Substitutions in a minibinder against a DinB family protein

A phenylalanine on one of the target's helices offers a greasy foothold in a site otherwise rich in arginines and other polar residues. The target is a DinB family protein from a Chloroflexota bacterium, and the binder is a helical, 65-residue miniprotein. All structures and verdicts here come from prediction, with no affinity measured.

Target sequence: MSDALAGEYGRMVGRVLNEITYSIGDLTLDELHALPIEDSTSIGFNAWHILRSADSIVHFVFHRESPVWREQGLAEAWGLPRNEQGTGMDLADVQAMRFPDVESLAAYGRDTTDAVVAKVESMDDDAFAETVSARIEGQMLELSRGAMLGQVVVSHGNQHLGYIHILRQLLGKGGASQSGLPPELR

Starting binder: MLTEEEKNEAYFLAQVADQELHFLGDKELSDRFGNLSRSDDAEKTVEVLKEYFGDDYKEIIKKFL

Predicted complex (target, then binder):
Amino acid sequence: MSDALAGEYGRMVGRVLNEITYSIGDLTLDELHALPIEDSTSIGFNAWHILRSADSIVHFVFHRESPVWREQGLAEAWGLPRNEQGTGMDLADVQAMRFPDVESLAAYGRDTTDAVVAKVESMDDDAFAETVSARIEGQMLELSRGAMLGQVVVSHGNQHLGYIHILRQLLGKGGASQSGLPPELR
Amino acid sequence: MLTEEEKNEAYFLAQVADQELHFLGDKELSDRFGNLSRSDDAEKTVEVLKEYFGDDYKEIIKKFL
């Protein structure tokens, strides 16, 4: 039996996470943390937020496995939240987040993308229809794996990728269009 | 006297307990462990894990993994 959903979701998830990871690779650390618009988030936060969300959803929520974030001890190493992924954080705390360097965040992005895509591609079609629960902003939400992956990783991830593209443009690094695409898609 | 690794484990096991107890329909206890997993109080988290699962809480909860 073909597991068509695993292939389709694997491609969509891989694309958004790879593009987010690629989008930070040419930044300086100051650019990663820059806040070019009043009340905006940083590029670093937007990338971290989606990577953490995918990591937690696919590893912990879907499979009851430790996220890459926990396995690599990054919260302690970077002085960042161990269980948060950014949803519901106060704007001031979000704006204050600092990452150690661009390459470390990009490496987390690559590791997370590879692990998450492998897990999604291992799922059969029935697994996508099964209901799982995730605690978001103190509320337990129940969705099928497919709906949660589509909503939280793919759709929400592309919204934040759009924010990254605009923030890049405001910093003079290239915009929401061709400059944000990985080389293989240009 | 919990090490950093023991603290991180306690918070993680609380997350596992939250999800499993929610699945089993125990919303009140599920919410309690959800809150503990997000807290900065690993000593309390371990205390509550032991209260509900006993001294073998690590072994018991790891069966859900």

Each candidate was built on, and compared with, the best design so far, called the working design.

1. E20R replaced a first-helix glutamate that formed a salt bridge with target Arg64. The calculation was indifferent, so Glu20 stayed. The arginine found no steady partner, which suggests that this bridge was dispensable.

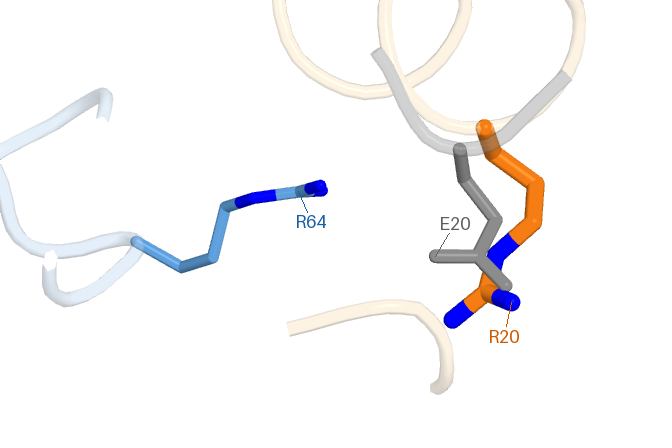
E20R beside target Arg64, with the old side chain gray, the new one orange and target residues blue. These views use one predicted model apiece and draw its polar contacts as dashes; the text counts only contacts that most of the models share.

2. Q15S shortened a first-helix glutamine that rested on target Phe60. It was disfavored by the calculation and dropped. The binder could not be placed with confidence, so any explanation is tentative, but serine may be too short to cover the ring well.

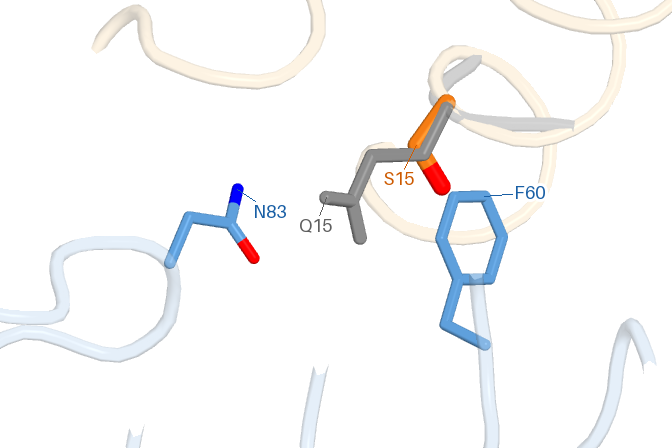
Q15S laid onto the earlier design's pose, with target Phe60 and Asn83.

3. N8D+K44R changed a first-helix asparagine hydrogen-bonded to target Glu76 and a third-helix lysine with no steady target contact. The calculation favored the pair, and both were kept. Asp8 lay against target Arg70 and formed a salt bridge with target Arg82, while Arg44 made no lasting contact. An acid plausibly suits those arginines, though neither substitution was tested alone.

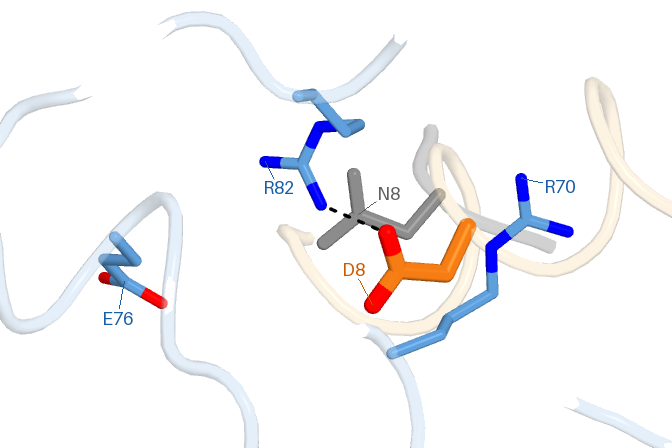
N8D with target Arg70, Glu76 and Arg82.

4. F23D replaced a first-helix phenylalanine that had no steady hold on the target. This candidate was favored and became the working design. Asp23 hydrogen-bonded to target Ser133, and binder Gln19 gained packing against target Arg64 and Met140, although binder Phe64 lost a backbone hydrogen bond. Trading an idle ring for a polar group may have helped the helix settle.

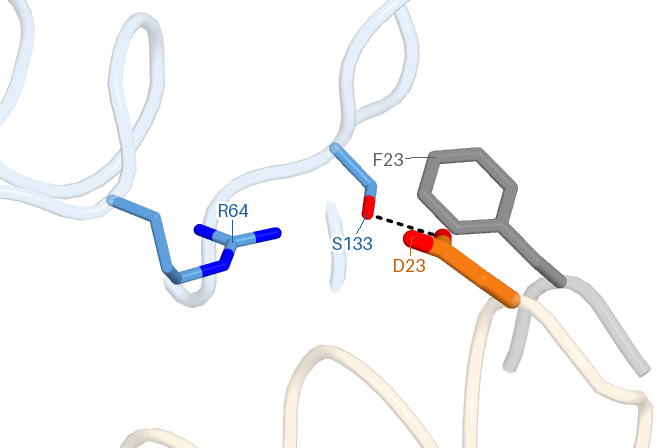
F23D with target Arg64 and Ser133.

5. H22N altered a first-helix histidine that lay on target Met140 and hydrogen-bonded to target Glu142. The result was a draw, and histidine remained. Asn22 still touched Met140 but bonded to target Ser133, while binder Asp23 lost its own bond there. One polar arrangement apparently stood in for another.

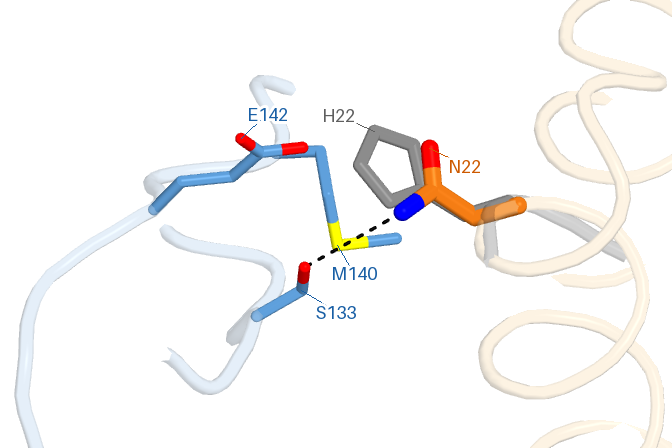
H22N with target Ser133, Met140 and Glu142.

6. R38M swapped a second-helix arginine that only grazed target Glu84 and Gly138. The calculation showed no real preference, so it was not adopted. Met38 leaned on target Asn83 and Glu84, and binder Asp23 again let go of target Ser133, for no net benefit.

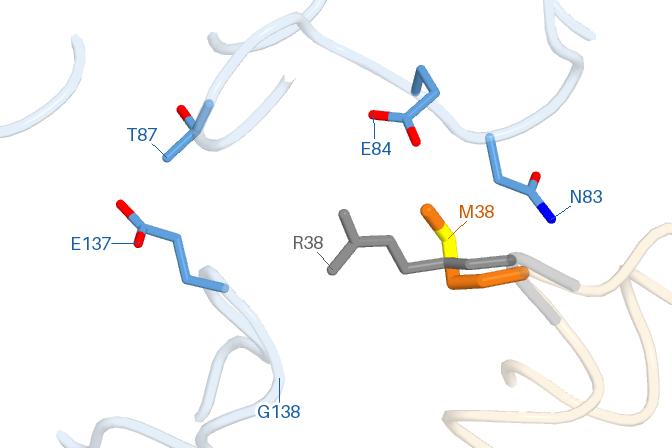
R38M with target Asn83, Glu84 and Gly138.

7. R38F put a ring in place of the same loosely engaged arginine. It too came out level and was set aside. Phe38 rested against target Asn83, so this polar loop seemed to offer little reward for hydrophobic bulk.

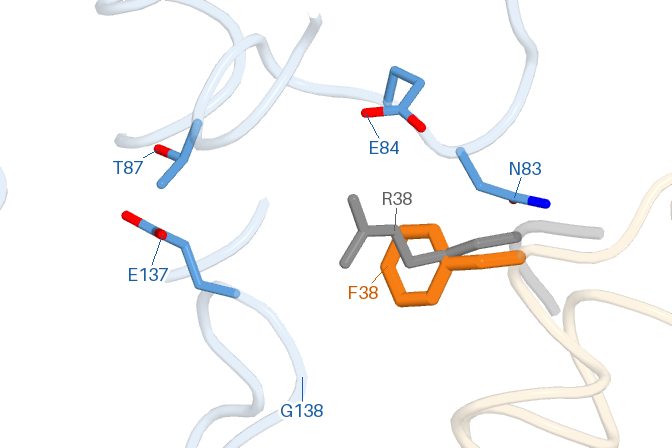
R38F with target Asn83, Glu84 and Gly138.

8. Q19Y enlarged a first-helix glutamine that touched target Phe60, Arg64 and Met140 and hydrogen-bonded to the backbone of target Ser133. The calculation favored tyrosine, which was carried forward. It packed against target Phe60, Val61, Arg64, Ser133, Ala134, Arg135 and Met140, and hydrogen-bonded to the Arg135 backbone. Binder His22 also took over the Ser133 bond from Asp23. The ring probably filled the space between the target's helix and strands better while still supplying a polar tip.

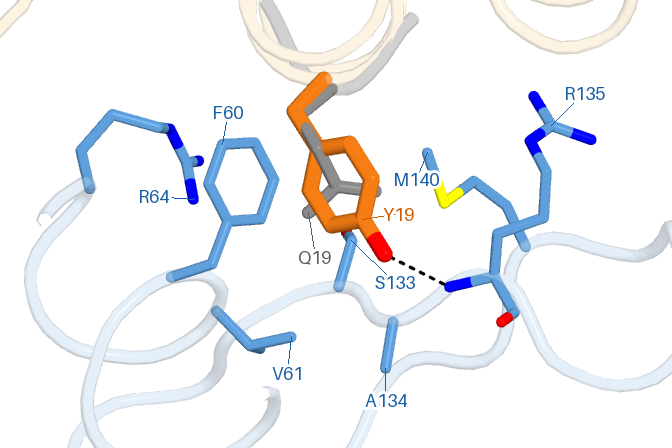
Q19Y among target Phe60, Val61, Arg64, Ser133, Ala134, Arg135 and Met140.

9. E5K+R38D reversed the charges of a first-helix glutamate without a steady partner and of binder Arg38, which now sat near the like-charged target Arg135. Both entered the working design, as the combination was favored. Lys5 made no steady contact, but Asp38 hydrogen-bonded to target Asn83, and binder Ser37 gained bonds to target Arg82 and Asn83. A better grip on that loop or reduced repulsion could explain it, though the substitutions were not separated.

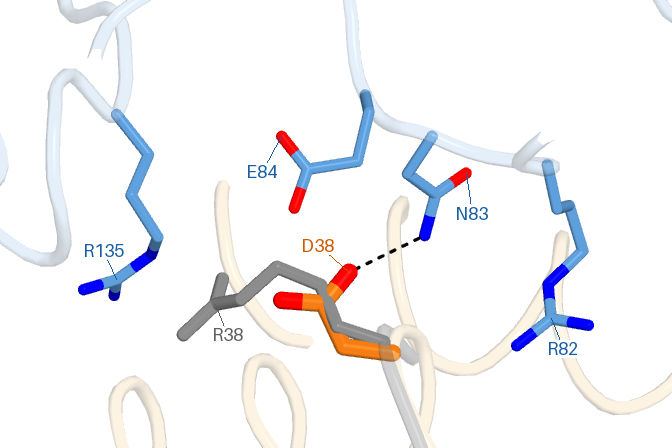
R38D with target Arg82, Asn83, Glu84 and Arg135.

10. Q15S was tried on the updated design, where glutamine still lay on target Phe60. Once more the calculation disfavored it, and Gln15 stayed. Ser15 did reach Phe60 this time, so the contacts alone did not explain the loss, though a smaller side chain presumably buries less surface.

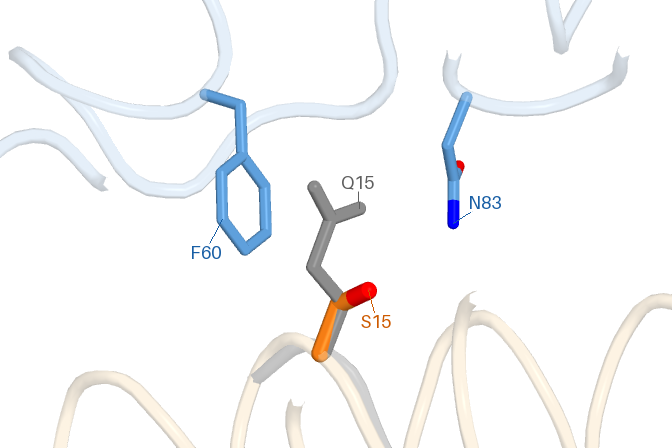
Q15S with target Phe60 and Asn83.

11. V16R replaced a first-helix valine nestled against target Phe60 and Arg64. The verdict was neutral, leaving valine in place. Arg16 kept only the Phe60 contact, perhaps because its aliphatic stem could do much of valine's job.

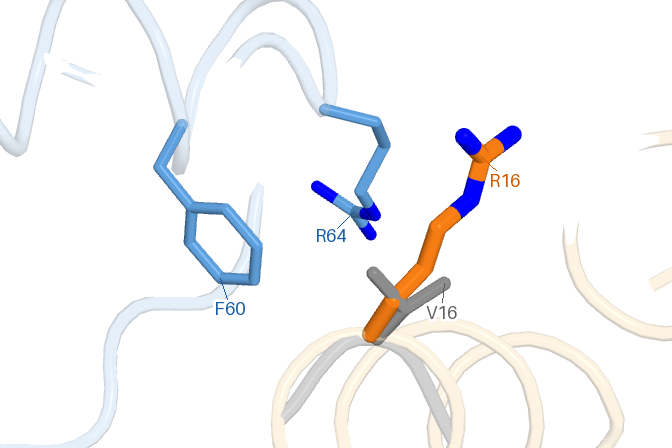
V16R with target Phe60 and Arg64.

12. Y11E exchanged a first-helix tyrosine that lay against target Arg82. Disfavored by the calculation, it was discarded. Glu11 merely brushed target Arg82 and Asn83. Binder Glu4 gained a salt bridge to Arg82, but binder Ser37 lost its new loop bonds and Val16 slipped off target Arg64. Nonpolar bulk may matter more here than a complementary charge.

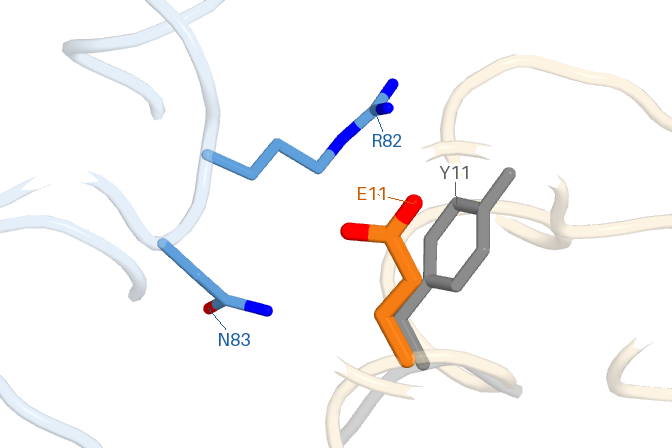
Y11E with target Arg82 and Asn83.

13. E4H+Q15I+S30W changed a first-helix glutamate near the like-charged target Glu76, the glutamine on target Phe60, and a second-helix serine hydrogen-bonded to target Arg135. The calculation strongly disfavored this set, and none was retained. His4 had no steady partner, Ile15 touched target Asn83 instead of Phe60, and Trp30 lay on target Gly138, Gln139 and Met140 without the Arg135 bond. Binder Asp8, Val16 and Tyr19 each lost some packing. The helices may have been pushed out of position, but no single substitution can be blamed.

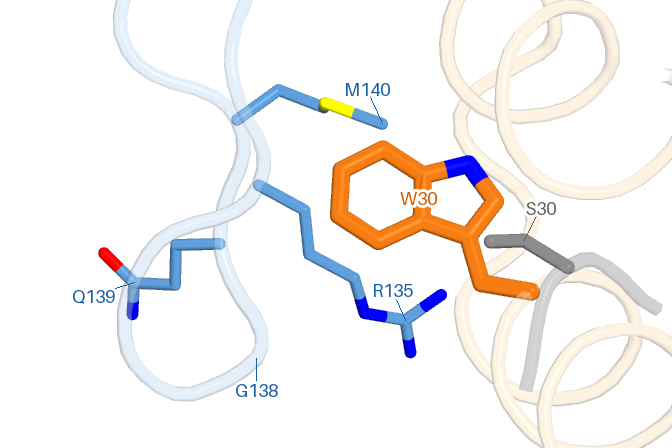
S30W with target Arg135, Gly138, Gln139 and Met140, the old binder laid onto the new pose.

14. Y11L+D38R+D40E changed the tyrosine on target Arg82, the aspartate bonded to target Asn83, and a loop aspartate with no steady contact. This candidate was favored, and all three substitutions were adopted. The Leu11 backbone hydrogen-bonded to Asn83, and Arg38 formed a salt bridge with target Glu84 despite nearby Arg135. Glu40 packed against target Pro81 and Arg82, engaging the latter through both a salt bridge and a bond to its backbone. Binder Glu4 also paired with Arg82, while the Ser37 and Val16 losses seen with Y11E recurred. Glutamate's extra reach may have compensated, but the credit cannot be divided.

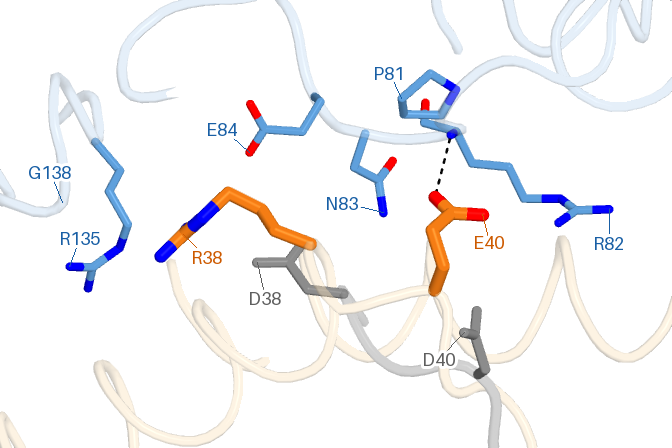
D38R+D40E with target Pro81, Arg82, Asn83, Glu84 and Arg135.

15. F12Y added a hydroxyl to a first-helix ring that touched target Phe60, Ser66 and Arg70. The calculation neither favored nor disfavored it, so Phe12 stayed. Tyr12 kept the Phe60 and Arg70 contacts, and its hydroxyl found no evident use.

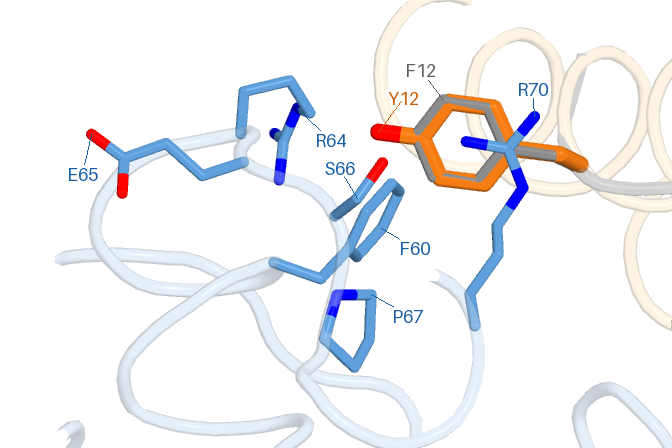
F12Y with target Phe60, Ser66 and Arg70.

Candidate 14 was the best overall. It was strongly favored over the starting binder and had a confidently predicted interface, carrying E5K+N8D+Y11L+Q19Y+F23D+D40E+K44R, with position 38 back to arginine.

Final binder: MLTEKEKDEALFLAQVADYELHDLGDKELSDRFGNLSRSEDAERTVEVLKEYFGDDYKEIIKKFL

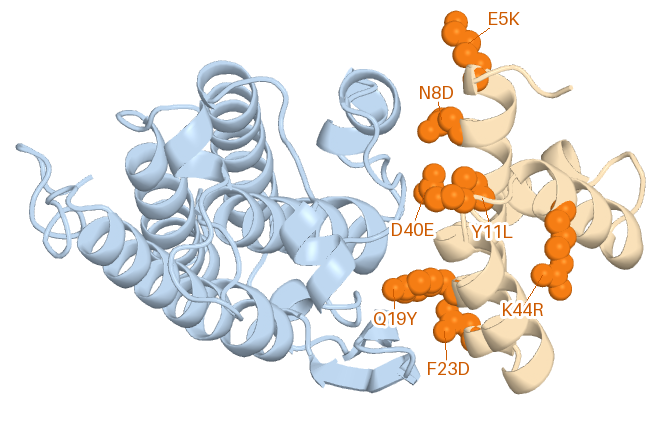
The final complex, with the target pale blue, the binder pale orange and side chains that differ from the start as orange spheres.

The predictions favor a binder whose first helix covers target Phe60, using an aromatic ring at position 12, glutamine at 15, valine or a longer stem at 16, and tyrosine at 19 reaching across to the strands. Around that patch, the favored designs met the target's arginines with acids: Asp8 at Arg70, Glu4 and Glu40 at Arg82, and Asp18 and Asp31 at Arg135, although these pairings were not tested singly. Aspartate was preferred to phenylalanine at binder position 23, while 20, 22 and 38 tolerated change. The calculations argue against serine at 15, glutamate at 11 and the E4H+Q15I+S30W combination, and they offer no reward for hydrophobic bulk at 38.